# Shaping a minibinder for a DUF4442 protein

The surface this binder covers, on a DUF4442 domain-containing protein from a Cyclobacteriaceae bacterium, combines an exposed strand edge with a largely hydrophobic patch of helices. Several charged side chains lie in and around it. All structures and binding outcomes here are computed, and none has been measured.

Target sequence: MKDLKKAQRMLWLFGFFKIPLIGFVKPKLLELTDKRMVVKIRLRRKTKNHLGSMYFGSLAIGADLAGAFQSFYIADKMKVKLSIVFKNFEASFLKRPESDVYFISEEGFTIKEMVEETIKTKERVTKDIKISAVTGYPINPEVVSEFVLGLSVKDKS

Starting binder, 78 residues: SIRLHFADEEELREFSNAIKESAKKLNVPLTVTESTDPNGTPMLRIDFDYGDDDDDDNDGNYFFLFLYLVAYYFLFFR

Predicted structure:
């Protein structure tokens, strides 16, 4: 609970600087631990022009934001400046979401190890990380999409 | 690379048309390839048509560009 509000403000600012148009999805940070991150994106009328196209675009943005912000947040805690990019993006759109979507990452320890490695070696480190998008979280979660992101980080400090 | 697996061909086509329209409006050279993955699931592969790139720090630019095309569609093609 401590500093969840601060992390939420960082998430909002991070999205604004990295992806200036991210504001229309308005991400909300619900959970943040050393391992796990949960970001909520509301299904809004303004983002529903064509159900198929709107859902998939918002899902792609949400997955990218969750992975990139988790990486940034971990680096910030370690006081490291990183170059953060995704070299690969793979998505499986399994079901159309009918409600708010929650993006879940359990990759915090993996990301921390990647950051430690790039600090030590001064080389770019690349590894796949997994993110799930669900509806009905936390009471009756249903997976609507799965993502594999080729996270690539390099120490810039 | 960007690879998207859809539940059906209608969803694939809607997304493919949206990306192509955004790319046309923004004059972004890309190729959208429609195929089927080994499980028979409709798949799109999106490749950006810039020349050879020998700078590893620029690899993320194509993913960023993909996100801009998606956002542009939501803002201007309602």
């Amino acid at each position: 609970m401590k500093d969840l509000k601060k992390a939420q403000r960082m998430l909002w600012l991070f999205g604004f600087f990295k992806i200036p148009l991210i504001g229309f999805v308005k991400p909300k940070l619900l959970e943040l631990t050393d391992k796990r991150m949960v970001v909520k994106i509301r299904l809004r009328r303004k983002t529903k022009n064509h159900l198929g196209s709107m859902y998939f675009g918002s899902l792609a943005i949400g997955a990218d934001l969750a992975g990139a912000f988790q990486s940034f947040y971990i680096a910030d805690k370690m006081k490291v400046k990183l170059s953060i990019v995704f070299k690969n993006f793979e998505a499986s759109f399994l079901k159309r979401p009918e409600s708010d979507v929650y993006f879940i990452s359990e990759e915090g320890f993996t990301i921390k190890e990647m950051v430690e490695e790039t600090i030590k070696t001064k080389e770019r480190v690349t590894k796949d990380i997994k993110i799930s998008a669900v509806t009905g979280y936390p009471i009756n979660p249903e997976v609507v999409s799965e993502f594999v992101l080729g996270l690539s980080v390099k120490d810039k400090s | 690379s960007i690879r998207l697996h859809f539940a059906d061909e209608e969803e694939l086509r809607e997304f493919s048309n949206a990306i192509k329209e955004s790319a046309k409006k923004l004059n972004v050279p890309l190729t959208v390839t429609e195929s089927t993955d080994p499980n028979g699931t409709p798949m799109l592969r999106i490749d950006f048509d810039y020349g050879d790139d020998d700078d590893d720090d620029n690899d993320g630019n194509y993913f960023f560009l993909f996100l801009y095309l998606v956002a542009y569609y939501f803002l201007f093609f309602r």

The binder's first strand pairs with the target strand from Lys87 to Phe93. Its first helix rests against target Phe56, and its second crosses the target's helical patch. Each variant changes the current lead, the best binder so far, and its changes carry forward only if it takes that place.

## Where the binder's helices meet the target

What does Phe74Leu do in the second helix?

Result: By the model, binding is about as likely as before, so the starting design stays. The ring lies against target Phe24, Met54 and Gly57, while leucine keeps only Met54. Binder Ala18 also picks up that methionine, perhaps offsetting the loss.

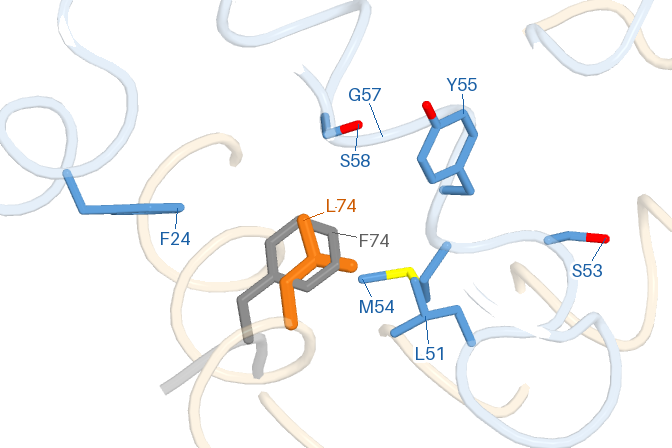
Phe74Leu near target Phe24, Met54 and Gly57, with the old side chain gray, the new one orange and target residues blue. In every panel, a dashed line is a polar contact in that particular model; the text follows the consensus of the predictions, so the two can differ.

How does Glu11Asp fare in the first helix?

Result: The model finds this variant more likely to bind, and it becomes the current lead. Aspartate keeps both the contact with target Phe56 and the salt bridge to target Arg96, while binder Ala7 gains target Leu94. The shorter acid may let this region sit closer.

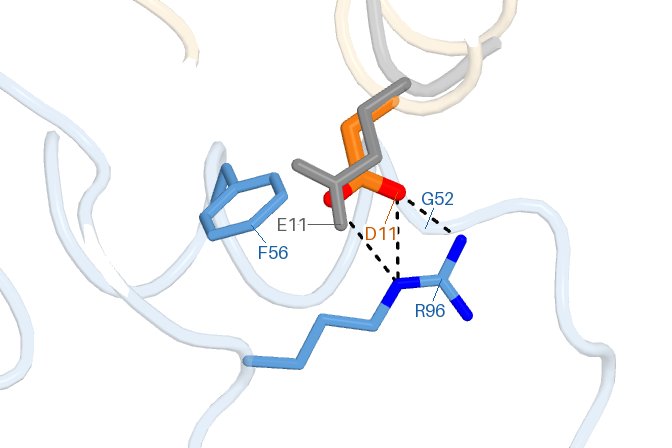
Glu11Asp beside target Phe56 and Arg96.

Does Val70Ile matter in the second helix?

Result: The predicted chance of binding hardly moves, and valine stays. Isoleucine's extra carbon extends the contact from target Gly57 to Ile61, with no evident benefit.

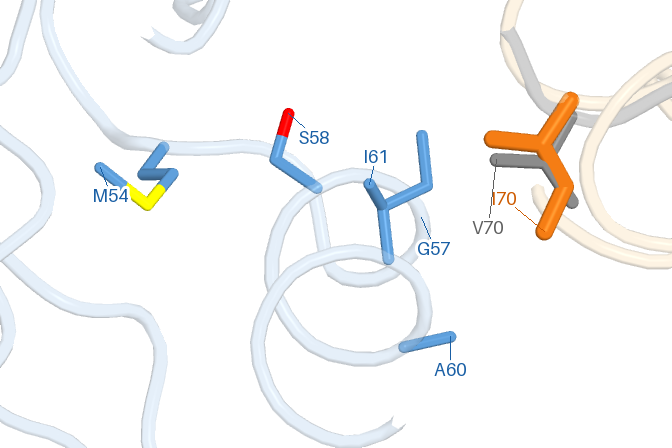
Val70Ile facing target Gly57 and Ile61.

## The strand edge and the patch beside it

What happens with Leu4Val, His5Tyr, Glu14Asp and Val70Ile together?

Result: This variant is less likely to bind, by the model, and is dropped. On the binder's strand, Val4 retains target Phe93 but loses Phe89, and Tyr5 keeps the backbone pairing but loses histidine's hydrogen bond to target Glu90. In the first helix, Asp14 gives up target Leu51 and the Gly52 backbone. Shorter reach may matter, though no single change can be blamed.

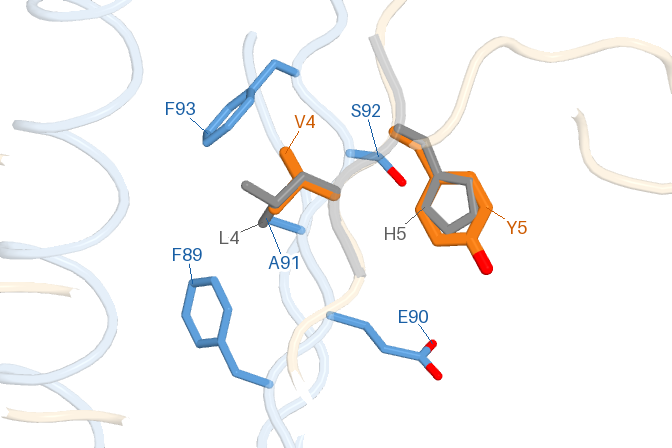
His5Tyr and Leu4Val along the target strand from Phe89 to Phe93.

How about Asp11Asn, Phe15His, Phe63Leu and Phe74His, spread over both helices?

Result: Binding becomes less likely in the model, so the current lead stands. The binder shifts, and Asn11 offers target Arg96 a hydrogen bond in place of a salt bridge. His15 still meets target Phe56, but Leu63 lets go of target Phe86 and Phe89, and His74 of target Phe24 and Met54. Lost charge pairing and lost hydrophobic burial could both contribute.

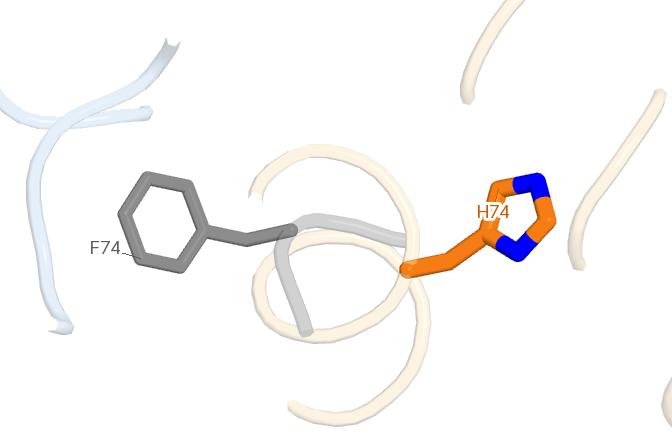
Phe74His, with the old binder laid onto the new pose and no target residue close enough to draw.

## Polar residues around the patch

What does Arg78Asn do at the binder's C-terminus?

Result: The model sees no real difference in the likelihood of binding, and arginine remains. It has no stable partner on the target, and asparagine only grazes target Lys46 and His50, so there seems little at stake in this setting.

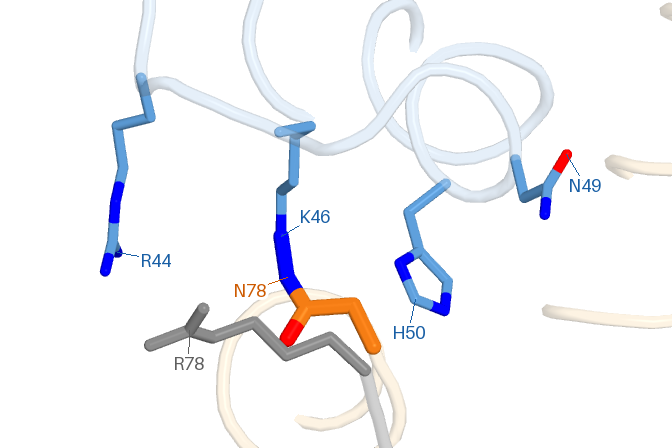
Arg78Asn near target Lys46 and His50.

What follows from Asp11Asn, Ala18Val, Asp56Glu and Asp57Met?

Result: The variant is predicted to be less likely to bind and is set aside. In the second helix, Glu56 gains a salt bridge to target Lys87, but Met57 loses one to target Arg124. Asn11 again loses the bridge to target Arg96, and Val18 makes only glancing contact. Removing acidic partners from both arginines is a plausible cost.

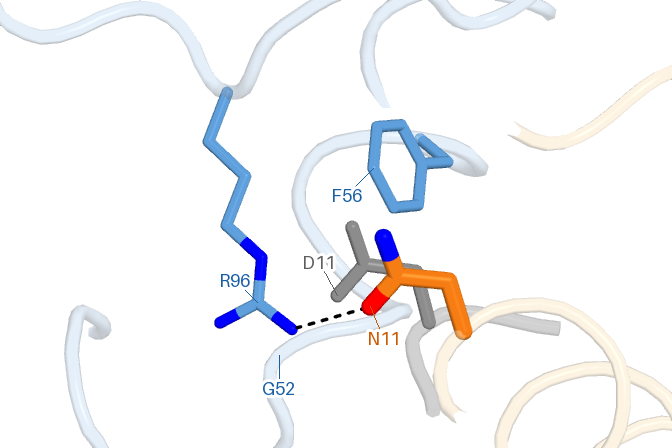
Asp11Asn beside target Phe56 and Arg96.

## Along the second helix

How do Phe15Tyr, Asp59Gln, Phe63Tyr and Leu75Val work together?

Result: They leave the design about as likely to bind, by the model, and are not kept. Tyr63 adds a hydrogen bond to target Asp64, and Gln59 settles against target Lys87. Meanwhile, Tyr15 loses target Ser53 and the smaller Val75 loses target Phe24. The gains and losses may cancel.

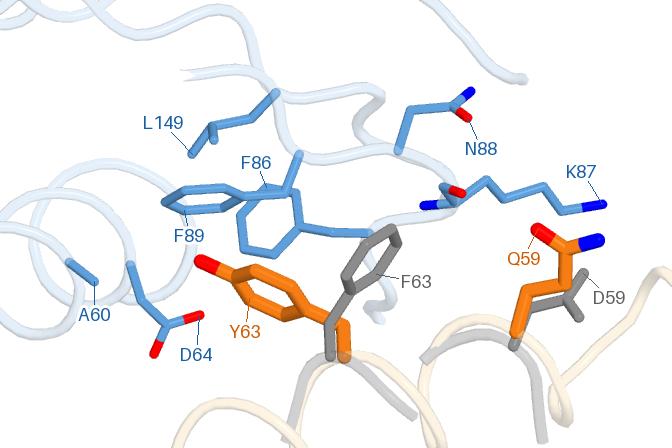
Phe63Tyr and Asp59Gln among target Asp64, Phe86, Lys87 and Phe89.

What about Asp59Lys, Phe63Met, Val70Ile and Phe77Leu?

Result: Binding is more likely, according to the model, and all four changes enter the current lead. Flexible Met63 keeps target Phe86 and Phe89 and adds Asn88, while Ile70 reaches target Ile61. Binder Arg78 gains a hydrogen bond to the backbone of target Lys46, but Lys59 and Leu77 make little or no contact. The helix may fit better overall, although Val70Ile alone makes no clear difference.

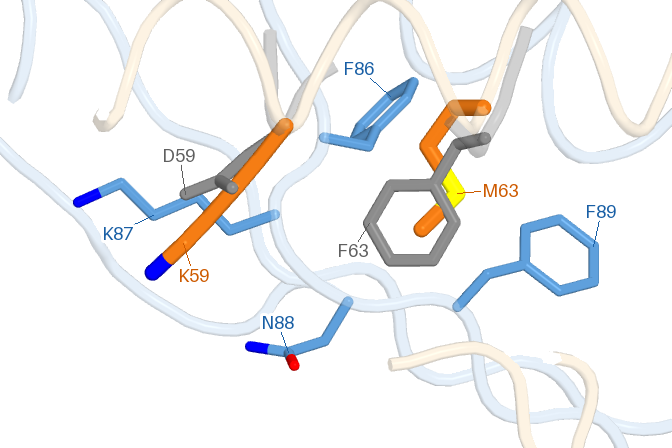
Phe63Met and Asp59Lys beside the target strand from Phe86 to Phe89.

## The loop after the strand and the far end of the helix

What is the effect of Ile2Gln, Phe6Arg, Ala7Val and Phe74His?

Result: The model rates this variant less likely to bind, and it is discarded. The binder adopts a different pose. Gln2 loses target Phe89, Arg6 loses target Phe56 and Phe93, and Val7 touches those two rings but lacks alanine's backbone hydrogen bond to Phe93. His74 ends up against target Leu21. Polar side chains probably suit the strand's aromatic neighbors poorly.

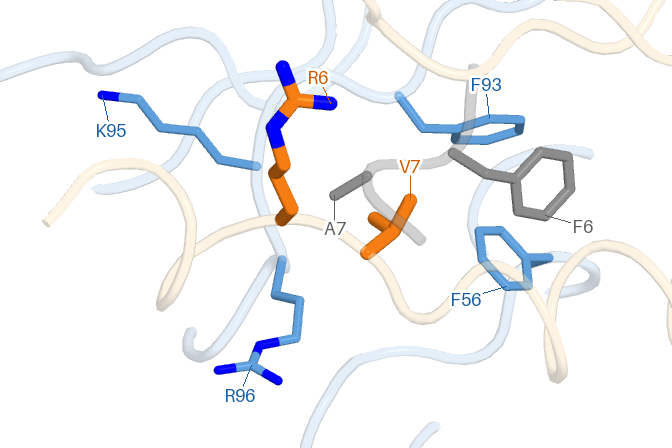
Ala7Val and Phe6Arg near target Phe56, Phe93 and Arg96, with the old binder laid onto the new pose.

And what of Ala7Pro, Thr31Ile, Ala71Tyr and Arg78Asn?

Result: This combination is more likely to bind, by the model, and becomes the current lead. Pro7 cannot donate a backbone hydrogen bond, but its ring nestles against target Phe56, Phe93 and Leu94. Tyr71 keeps target Leu21 and adds Phe24, Asn78 trades the target's Lys46 backbone for His50 and Leu51, and Ile31 has no lasting target contact.

Binder Asp11 and Glu14 also gain hydrogen bonds with target Ser53, while Met63 loses target Phe86 and Asn88. Broader coverage of the patch may explain the gain, but the credit belongs to the set.

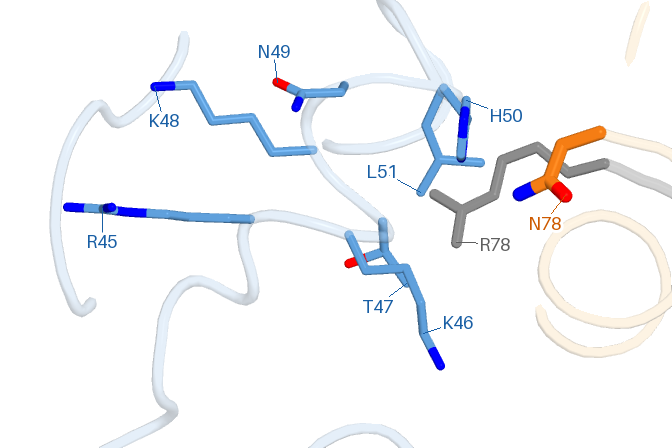
Arg78Asn near target Lys46, His50 and Leu51.

## The center of the helical patch

How does the design respond to Ile2Met, Leu4Met, Lys59Ala and Leu67Lys?

Result: Its modelled likelihood of binding falls, so these changes are left behind. Lys67 forms a salt bridge with target Asp64 but loses leucine's contact with target Ala60. On the strand, Met4 loses target Phe89, and binder Ser1 loses hydrogen bonds to target Lys87 and Asn88. The new bridge may not repay a frayed strand and the cost of partly burying a charge.

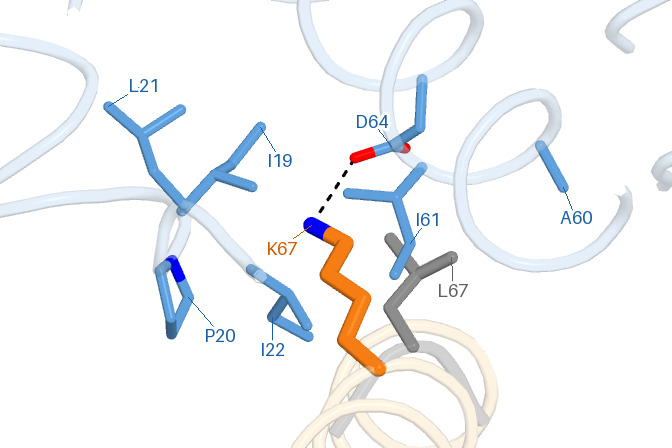
Leu67Lys among target Ile19, Ala60, Ile61 and Asp64.

What do Ile70Ala, Tyr71Asp, Phe74Leu and Asn78His do?

Result: They make binding less likely, by the model, and the current lead holds. Ala70 only skims the surface that isoleucine covers at target Met54, Gly57 and Ile61. Asp71 places a charge against hydrophobic target Leu21 and Ile61, and neither it nor Leu74 reaches target Phe24. His78 loses target His50 and Leu51. Thinner hydrophobic packing is a likely cause.

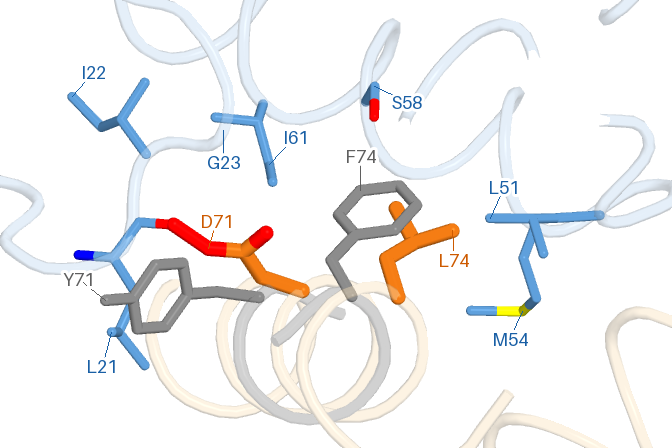
Phe74Leu and Tyr71Asp near target Leu21, Leu51, Met54 and Ile61.

Where do Phe6Ile, Phe15Leu, Leu67Tyr and Tyr73Asp take the design?

Result: The model judges it far less likely to bind, and none of the changes is kept. The pose shifts, and although Tyr67 hydrogen-bonds to target Asp64 and the Ala60 backbone, Asp73 loses tyrosine's contacts with target Leu51 and Met54. Leu15 moves from target Ser53 and Met54 to Phe56. Ile6 keeps its partners, but neighboring Pro7 loses target Phe56 and Leu94. Added bulk at 67 and lost rings elsewhere may together unseat the binder.

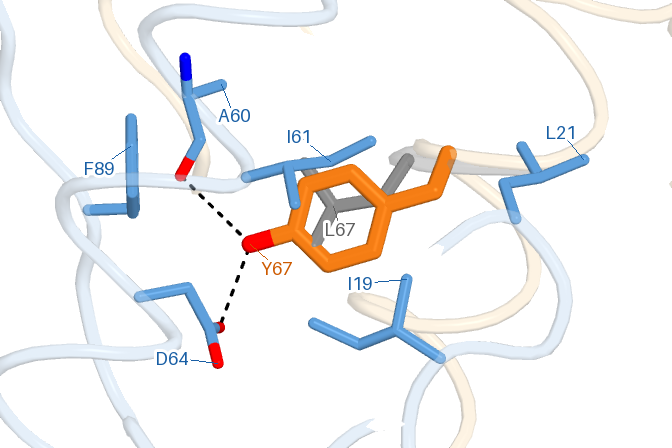
Leu67Tyr beside target Ala60, Ile61 and Asp64.

## The binder's loop and helix tip

Does Asp8Thr, in the loop after the first strand, make a difference?

Result: Binding is predicted to be about equally likely, and aspartate stays. Neither side chain makes sustained contact with the target, which probably explains the indifference.

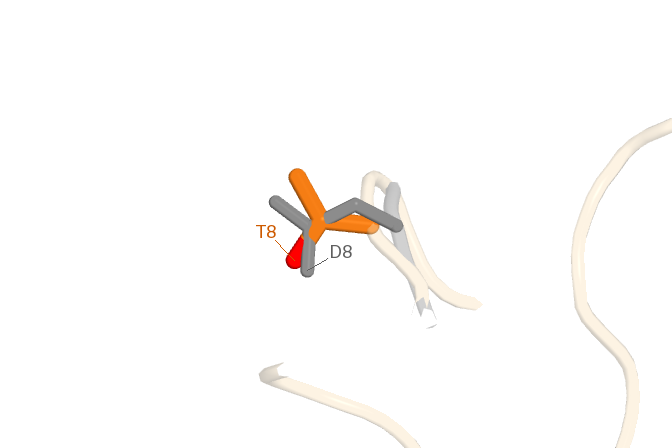
Asp8Thr, with no target residue near enough to draw.

What does Phe74Leu do alone, now that Ile70 and Tyr71 are its neighbors?

Result: The variant is roughly as likely to bind as the current lead, by the model, so phenylalanine remains. Leucine keeps target Phe24, Leu51 and Met54 while losing Gly57 and Ser58, and binder Phe66 gains target Phe89. This suggests that the earlier setback involving Phe74Leu depends on its accompanying changes.

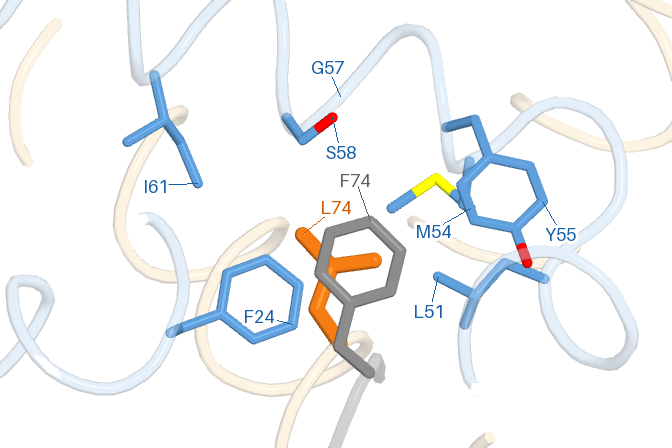
Phe74Leu against target Phe24, Leu51 and Met54.

## The whole interface

The best design carries Ala7Pro, Glu11Asp, Thr31Ile, Asp59Lys, Phe63Met, Val70Ile, Ala71Tyr, Phe77Leu and Arg78Asn. By the model, it is far more likely to bind than the start, and its interface is predicted with confidence.

Final sequence: SIRLHFPDEEDLREFSNAIKESAKKLNVPLIVTESTDPNGTPMLRIDFDYGDDDDDDNKGNYMFLFLYLIYYYFLFLN

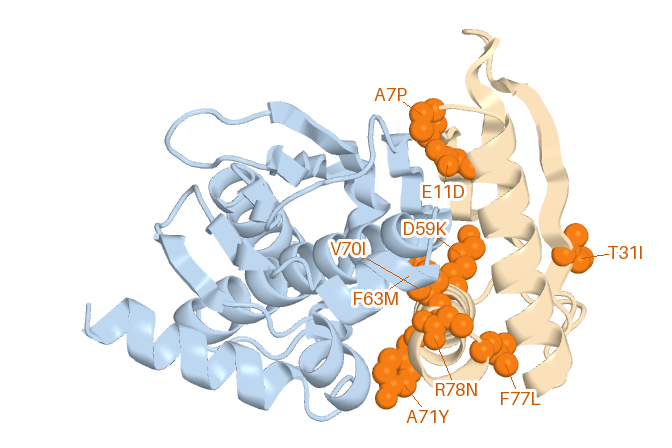
The final complex, with the target pale blue, the binder pale orange and side chains that differ from the start as orange spheres.

The predictions favor a binder strand paired with target Lys87 to Phe93. Hydrophobic binder residues at 2, 4 and 6 cover the target's aromatic rings, His5 hydrogen-bonds to target Glu90, and proline fits the following loop. At binder position 11, they favor a short acid facing target Arg96, the only improvement traced to a single change.

Across the helical patch, the favored binder face is largely hydrophobic: Phe15, Met63, Leu67, Ile70, Tyr71 and Tyr73, with either phenylalanine or leucine at 74.

The warnings come from combined changes, so they are less certain. The predictions argue against neutralizing binder position 11, putting polar residues at 2 and 6 or histidine at 74, shrinking 70 to alanine, and adding charges at 67, 71 or 73. No variant that adds a polar bond to target Asp64 comes out ahead, so the modelled priority is to keep the strand paired and the hydrophobic patch covered.